Engineer: The target is the type III-B CRISPR module-associated protein Cmr5 from Bacteroidaceae: MKIKNEYIQKAVEALTQSAIVVNEGYNSVFKGYISGLGASIIQAGLLPSVILYENSPSSRDDKGKVIDAIVYMLVHQFQYTGLKDTSLSNYIISEHLNGNEYKLLLDINEALVAIKLALRMFNSQED

The starting binder is a nanobody, numbered sequentially along its chain: QVQLQESGGGLVQAGGSLRLSCAASGGTSSFRILAWFRQAPGKAREFAAGIAIITETTDYEDSVKGRFTISRDNAKNTMYLQMNSLKPEDTAVYYCAAGRPRPASSLRNPDKWDYWGKGTQVTVSS

Where does it sit?

Analyst: On a largely helical surface that includes target Gln17, Lys65, Asp68, Val71, Tyr72, His76 and Lys84, beside a loop holding Ser59. All structures and binding effects here come from prediction, not laboratory measurement.

Engineer: Is the interaction likely to be reinforced by R32P?

Analyst: No, likely badly undermined. Arg32, in CDR1, lies against target Asp68 and forms a salt bridge with it. Proline has no charge and restricts the backbone, either of which could explain why no reliable complex emerges.

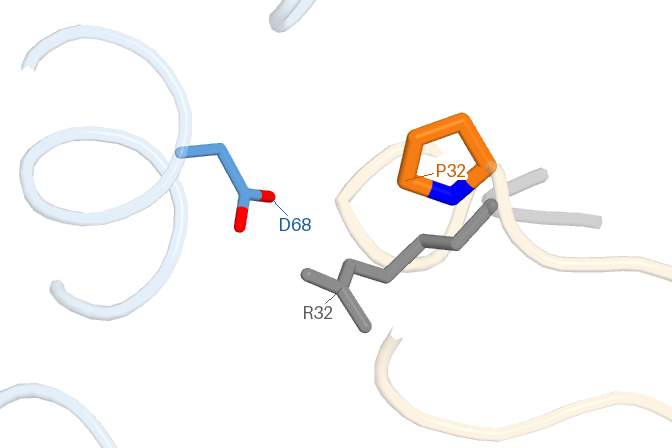
R32P beside target Asp68, with the old side chain gray, the new one orange and target residues blue. Only one of the repeated predictions is pictured each time, with dashes for its possible hydrogen bonds; only those that persist from model to model count as bonds in the text.

Engineer: Should I expect T55H to boost binding?

Analyst: No, expect a steep decline. Thr55, in CDR2, rests against target Lys84. With histidine, the binder has no dependable placement, perhaps because a ring is too bulky for the space threonine fills.

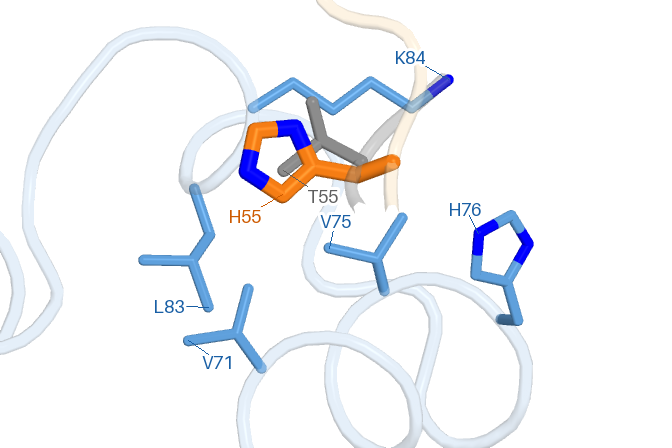
T55H among target Val71, Val75, His76, Leu83 and Lys84.

Engineer: Is R32N predicted to bind better or worse than the current lead?

Analyst: Far worse, by prediction, with no trustworthy pose. Asparagine can hydrogen-bond, but it is short and neutral. Like proline, it gives up the salt bridge to target Asp68, suggesting that this position needs reach and positive charge.

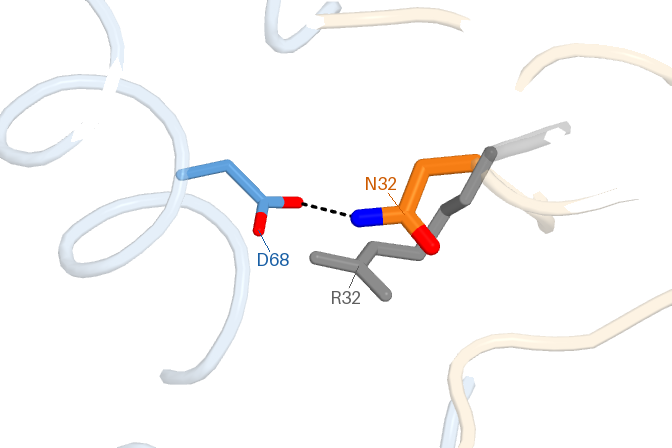
R32N near target Asp68.

Engineer: Is T55L a gain, a loss or neutral?

Analyst: A large predicted loss, again without a credible complex. Leucine and histidine are both bigger than threonine and lack its hydroxyl and its branch next to the backbone. The spot against target Lys84 seems to need some of those features.

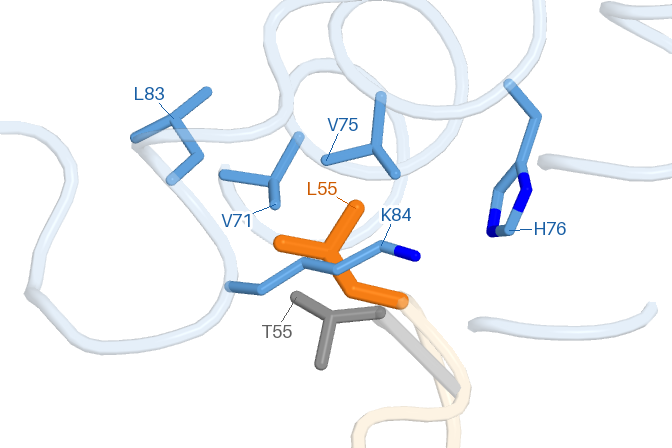
T55L laid onto the earlier pose, with target Val71, Val75, His76, Leu83 and Lys84.

Engineer: Would I54L be expected to raise or lower binding?

Analyst: It is predicted to lower it sharply. Ile54, in CDR2, nestles among target Gln17, Ser18, Asp68, Val71 and Tyr72, while its backbone hydrogen-bonds to His76. Leucine is just as large and hydrophobic, yet yields no convincing pose. It branches farther out, so shape probably matters here.

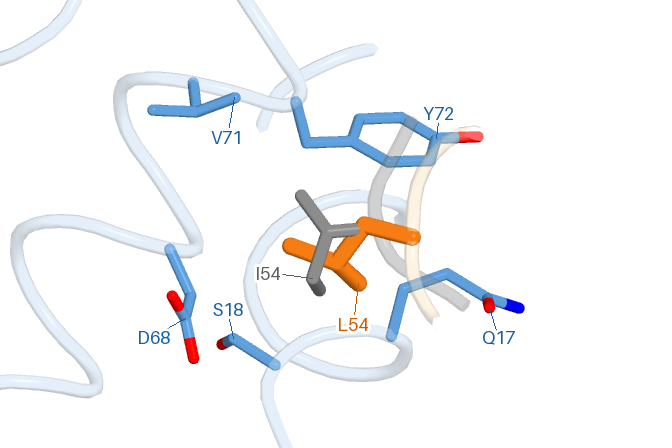
I54L among target Gln17, Ser18, Asp68, Val71 and Tyr72.

Engineer: Is T58I predicted to be a stronger or weaker binder?

Analyst: Stronger, as modelled, and it becomes the current lead. This CDR2 position makes no lasting contact as threonine or isoleucine, and binder Ile54 even loses touch with target Gln17. The contacts don't explain the gain, though an effect on loop shape is possible.

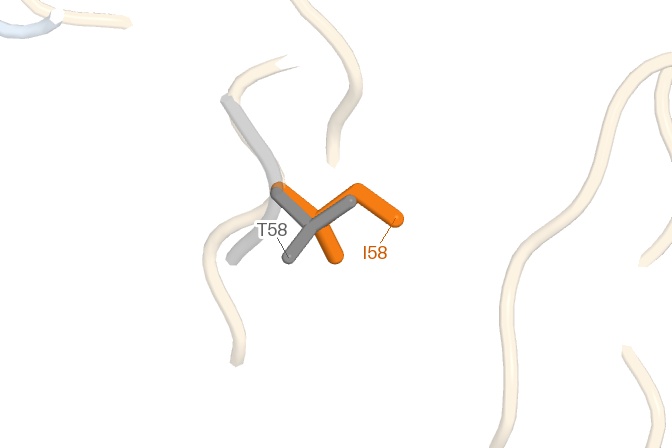
T58I, with no target residue close enough to draw.

Engineer: Is R32K/P103L likely to reinforce the interaction?

Analyst: No, it likely weakens it. In the current lead, Arg32 forms salt bridges with target Asp62 and Asp68 and hydrogen-bonds to Ser58. Lysine keeps only its contact with Asp68, and binder Ser29 loses its backbone hydrogen bond to target Lys65. In CDR3, Leu103 settles against target Thr86 and Ser87, where proline only grazes the surface. I suspect lysine's smaller charged tip, which reaches fewer partners, but the mutations aren't separated.

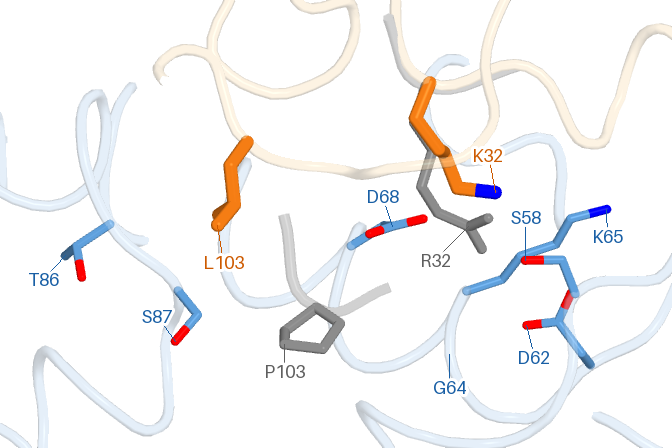
R32K/P103L with target Ser58, Asp62, Gly64, Lys65, Asp68, Thr86 and Ser87.

Engineer: Should I expect a boost from S106A?

Analyst: No, expect a severe drop, with no reliable placement on the target. Ser106, in CDR3, has no persistent target contact, so the interface offers no explanation. Its hydroxyl may help hold the loop in shape.

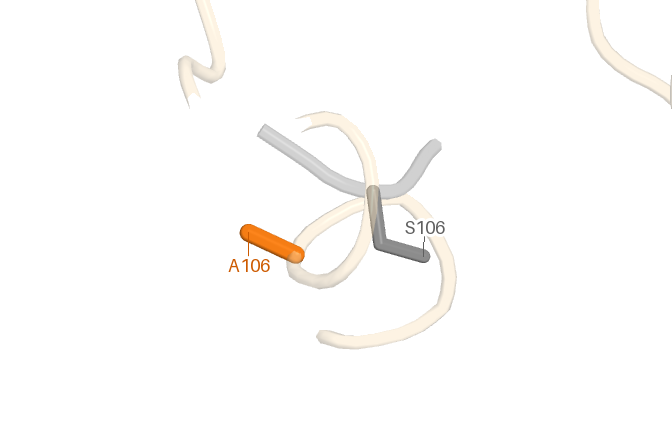
S106A laid onto the earlier pose, with no target residue close enough to draw.

Engineer: Is D114Q expected to bind better or worse?

Analyst: Neither; the prediction is about the same, so it isn't kept. Neither aspartate nor glutamine at this CDR3 position engages the target steadily. Binder Arg102 loses a salt bridge to target Asp62, at no evident overall cost.

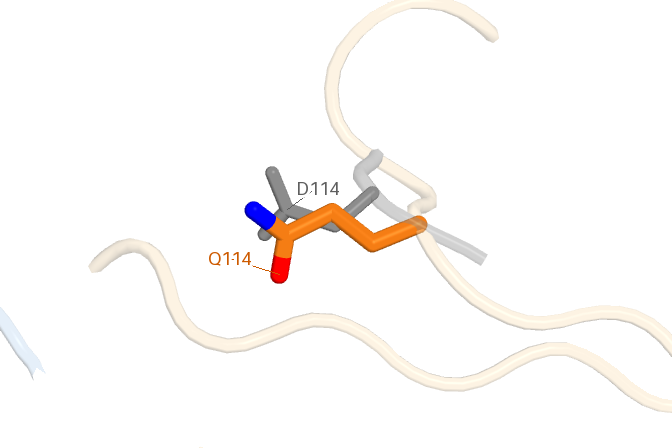
D114Q, with no target residue near enough to show.

Engineer: How would you label S30R/R100L?

Analyst: A large computed loss. In CDR1, Ser30 only brushes target Ser59, whereas Arg30 forms salt bridges with Asp62 and Asp68, hydrogen-bonds to the Glu54 backbone and lies against Gly64 and Lys65. But in CDR3, Leu100 gives up Arg100's packing and backbone hydrogen bond with target Ser58, and the pose shifts.

Binder Asn74 gains a hydrogen bond to target Gln17, while Ser29 loses its backbone bond to target Lys65, Arg32 loses target Asp62, and Ile54 leaves target Ser18. The new salt bridges apparently can't make up for the disrupted arrangement.

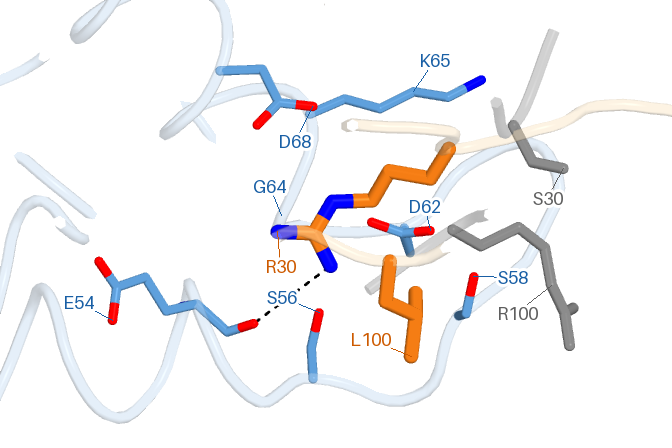
S30R/R100L with target Glu54, Ser56, Ser58, Asp62, Gly64, Lys65 and Asp68.

Engineer: Would S30R/R32K be expected to raise or lower binding?

Analyst: It is expected to lower it greatly, and no dependable pose remains. CDR1 gains positive charge near target Asp62 and Asp68 but gives up Arg32, which engages both. Extra charge nearby seems no substitute for a well-placed arginine.

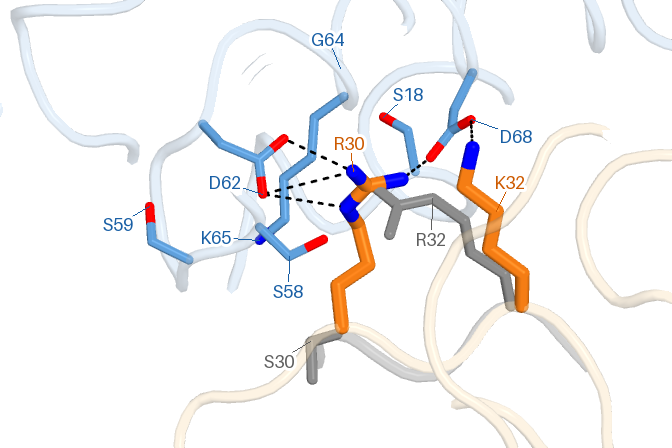
S30R/R32K with target Ser18, Ser58, Ser59, Asp62, Gly64, Lys65 and Asp68.

Engineer: Is P103L/D111G modelled as stronger or weaker?

Analyst: Predicted stronger, and both mutations join T58I in the current lead. Leu103 lies against target Thr86, replacing proline's glancing contacts with Glu54, Asn55 and Ser87. Position 111, also in CDR3, has no steady contact either way. Leucine's longer hydrophobic side chain may help, but so might glycine's flexibility. Leucine is evidently tolerated, which adds to the suspicion of lysine in R32K/P103L.

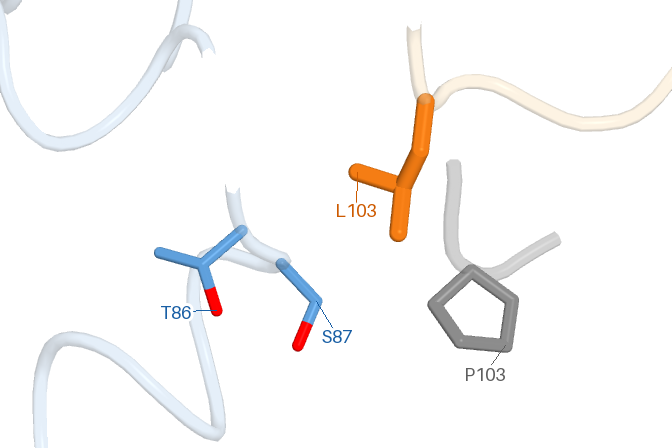
P103L by target Thr86 and Ser87, with the old binder laid onto the new pose.

Engineer: On this lead, is S30R/R32K likely to reinforce the interaction?

Analyst: No, likely badly undermined again, with no credible complex. The current lead still has Arg32 engaging target Ser58, Asp62 and Asp68, and the altered CDR3 doesn't rescue this pair.

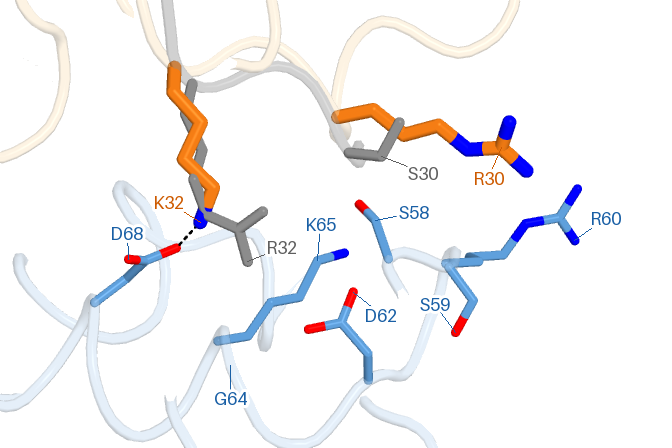
S30R/R32K with target Ser58, Ser59, Arg60, Asp62, Gly64, Lys65 and Asp68.

Engineer: Should I expect S30R/P101D to boost binding?

Analyst: Yes, a boost is likely, and both are carried forward. Arg30 rests against target Ser59, which serine only skims. Position 101, in CDR3, makes no lasting contact before or after, but its neighbor Arg102 changes partners. It gives up a salt bridge to target Asp68 and hydrogen bonds to the Glu54 and Gly64 backbones. Instead it lies against target Val71 and hydrogen-bonds to the Leu83 and Thr86 backbones.

Removing proline may free the loop for that move, though neither mutation can be credited alone. Arg30 can evidently be accommodated in this design, which keeps Arg32 and Arg100.

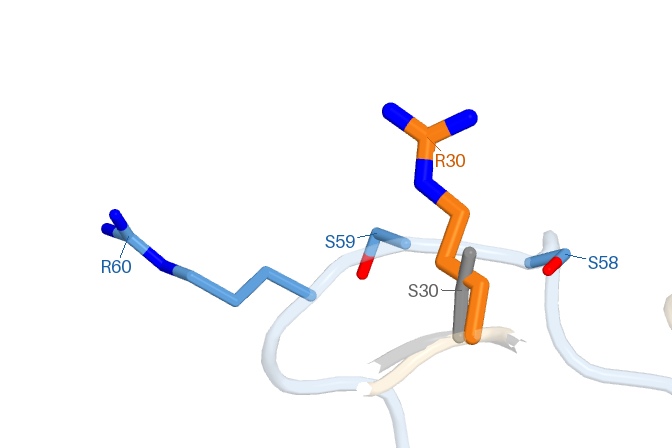
S30R beside target Ser58, Ser59 and Arg60.

Engineer: Is I54T/A104S predicted to bind better or worse?

Analyst: Far worse, as computed. Thr54 still touches target Asp68 and Val71 but loses Ser18, Tyr72 and the backbone hydrogen bond to His76. In CDR3, Ser104 keeps alanine's backbone-to-backbone bond with target Lys84 and adds hydrogen bonds to that backbone and to Asp85. Binder Asn74 also gains one to target Gln17. Smaller, polar threonine probably fills isoleucine's niche too poorly for those additions to compensate, although serine could share the blame.

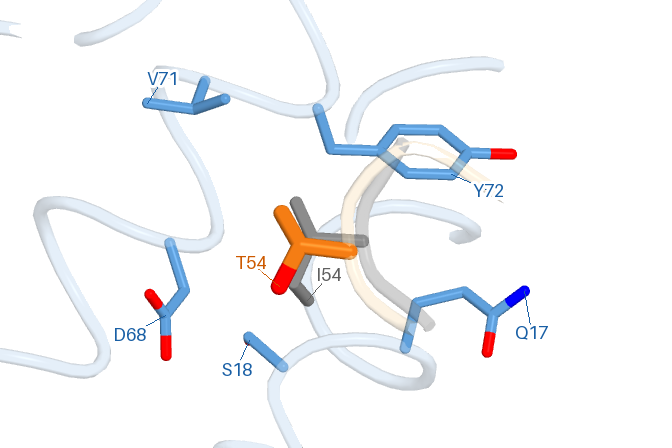
I54T among target Gln17, Ser18, Asp68, Val71 and Tyr72.

Engineer: Which design is best overall?

Analyst: S30R/T58I/P101D/P103L/D111G, predicted to bind far better than the start, with a confidently modelled interface: QVQLQESGGGLVQAGGSLRLSCAASGGTSRFRILAWFRQAPGKAREFAAGIAIITETIDYEDSVKGRFTISRDNAKNTMYLQMNSLKPEDTAVYYCAAGRDRLASSLRNPGKWDYWGKGTQVTVSS

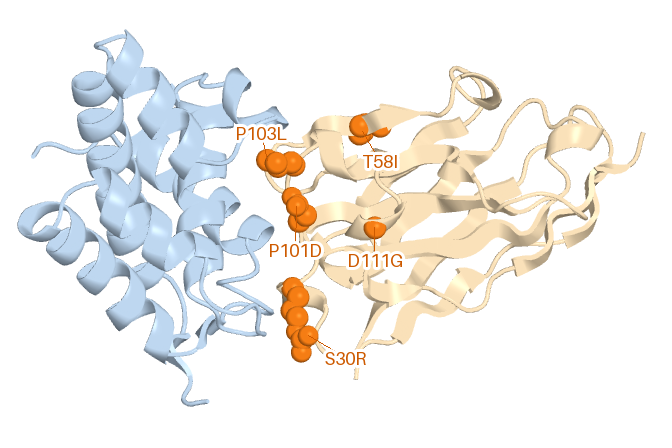
The whole final complex, target pale blue and binder pale orange, with side chains that differ from the start as orange spheres.

Engineer: What does this target want from a binder?

Analyst: In CDR1, the predictions favor arginine at 32, spanning target Asp62 and Asp68, with Ser29 hydrogen-bonded to target Lys65 and room for Arg30 against target Ser59. In CDR2, they favor isoleucine's shape at 54, against target Ser18, Asp68, Val71 and Tyr72, and compact threonine at 55, against Lys84. Binder Glu56 touches target His76, and framework Arg72 hydrogen-bonds to target Gln17.

In CDR3, the favored arrangement has Arg102 reaching the target's Leu83 and Thr86 backbones, Leu103 against target Thr86, and Ala104 pairing backbones with target Lys84. Ile58, Asp101 and Gly111 belong to the best design without steady contacts, and only Ile58 shows a predicted benefit on its own.

The predictions argue against replacing binder Arg32 or Ile54, even with close relatives, against enlarging Thr55, and against removing Ser106's hydroxyl. More tentatively, they favor keeping Arg100. Added salt bridges or hydrogen bonds are not expected to help if the established fit is lost.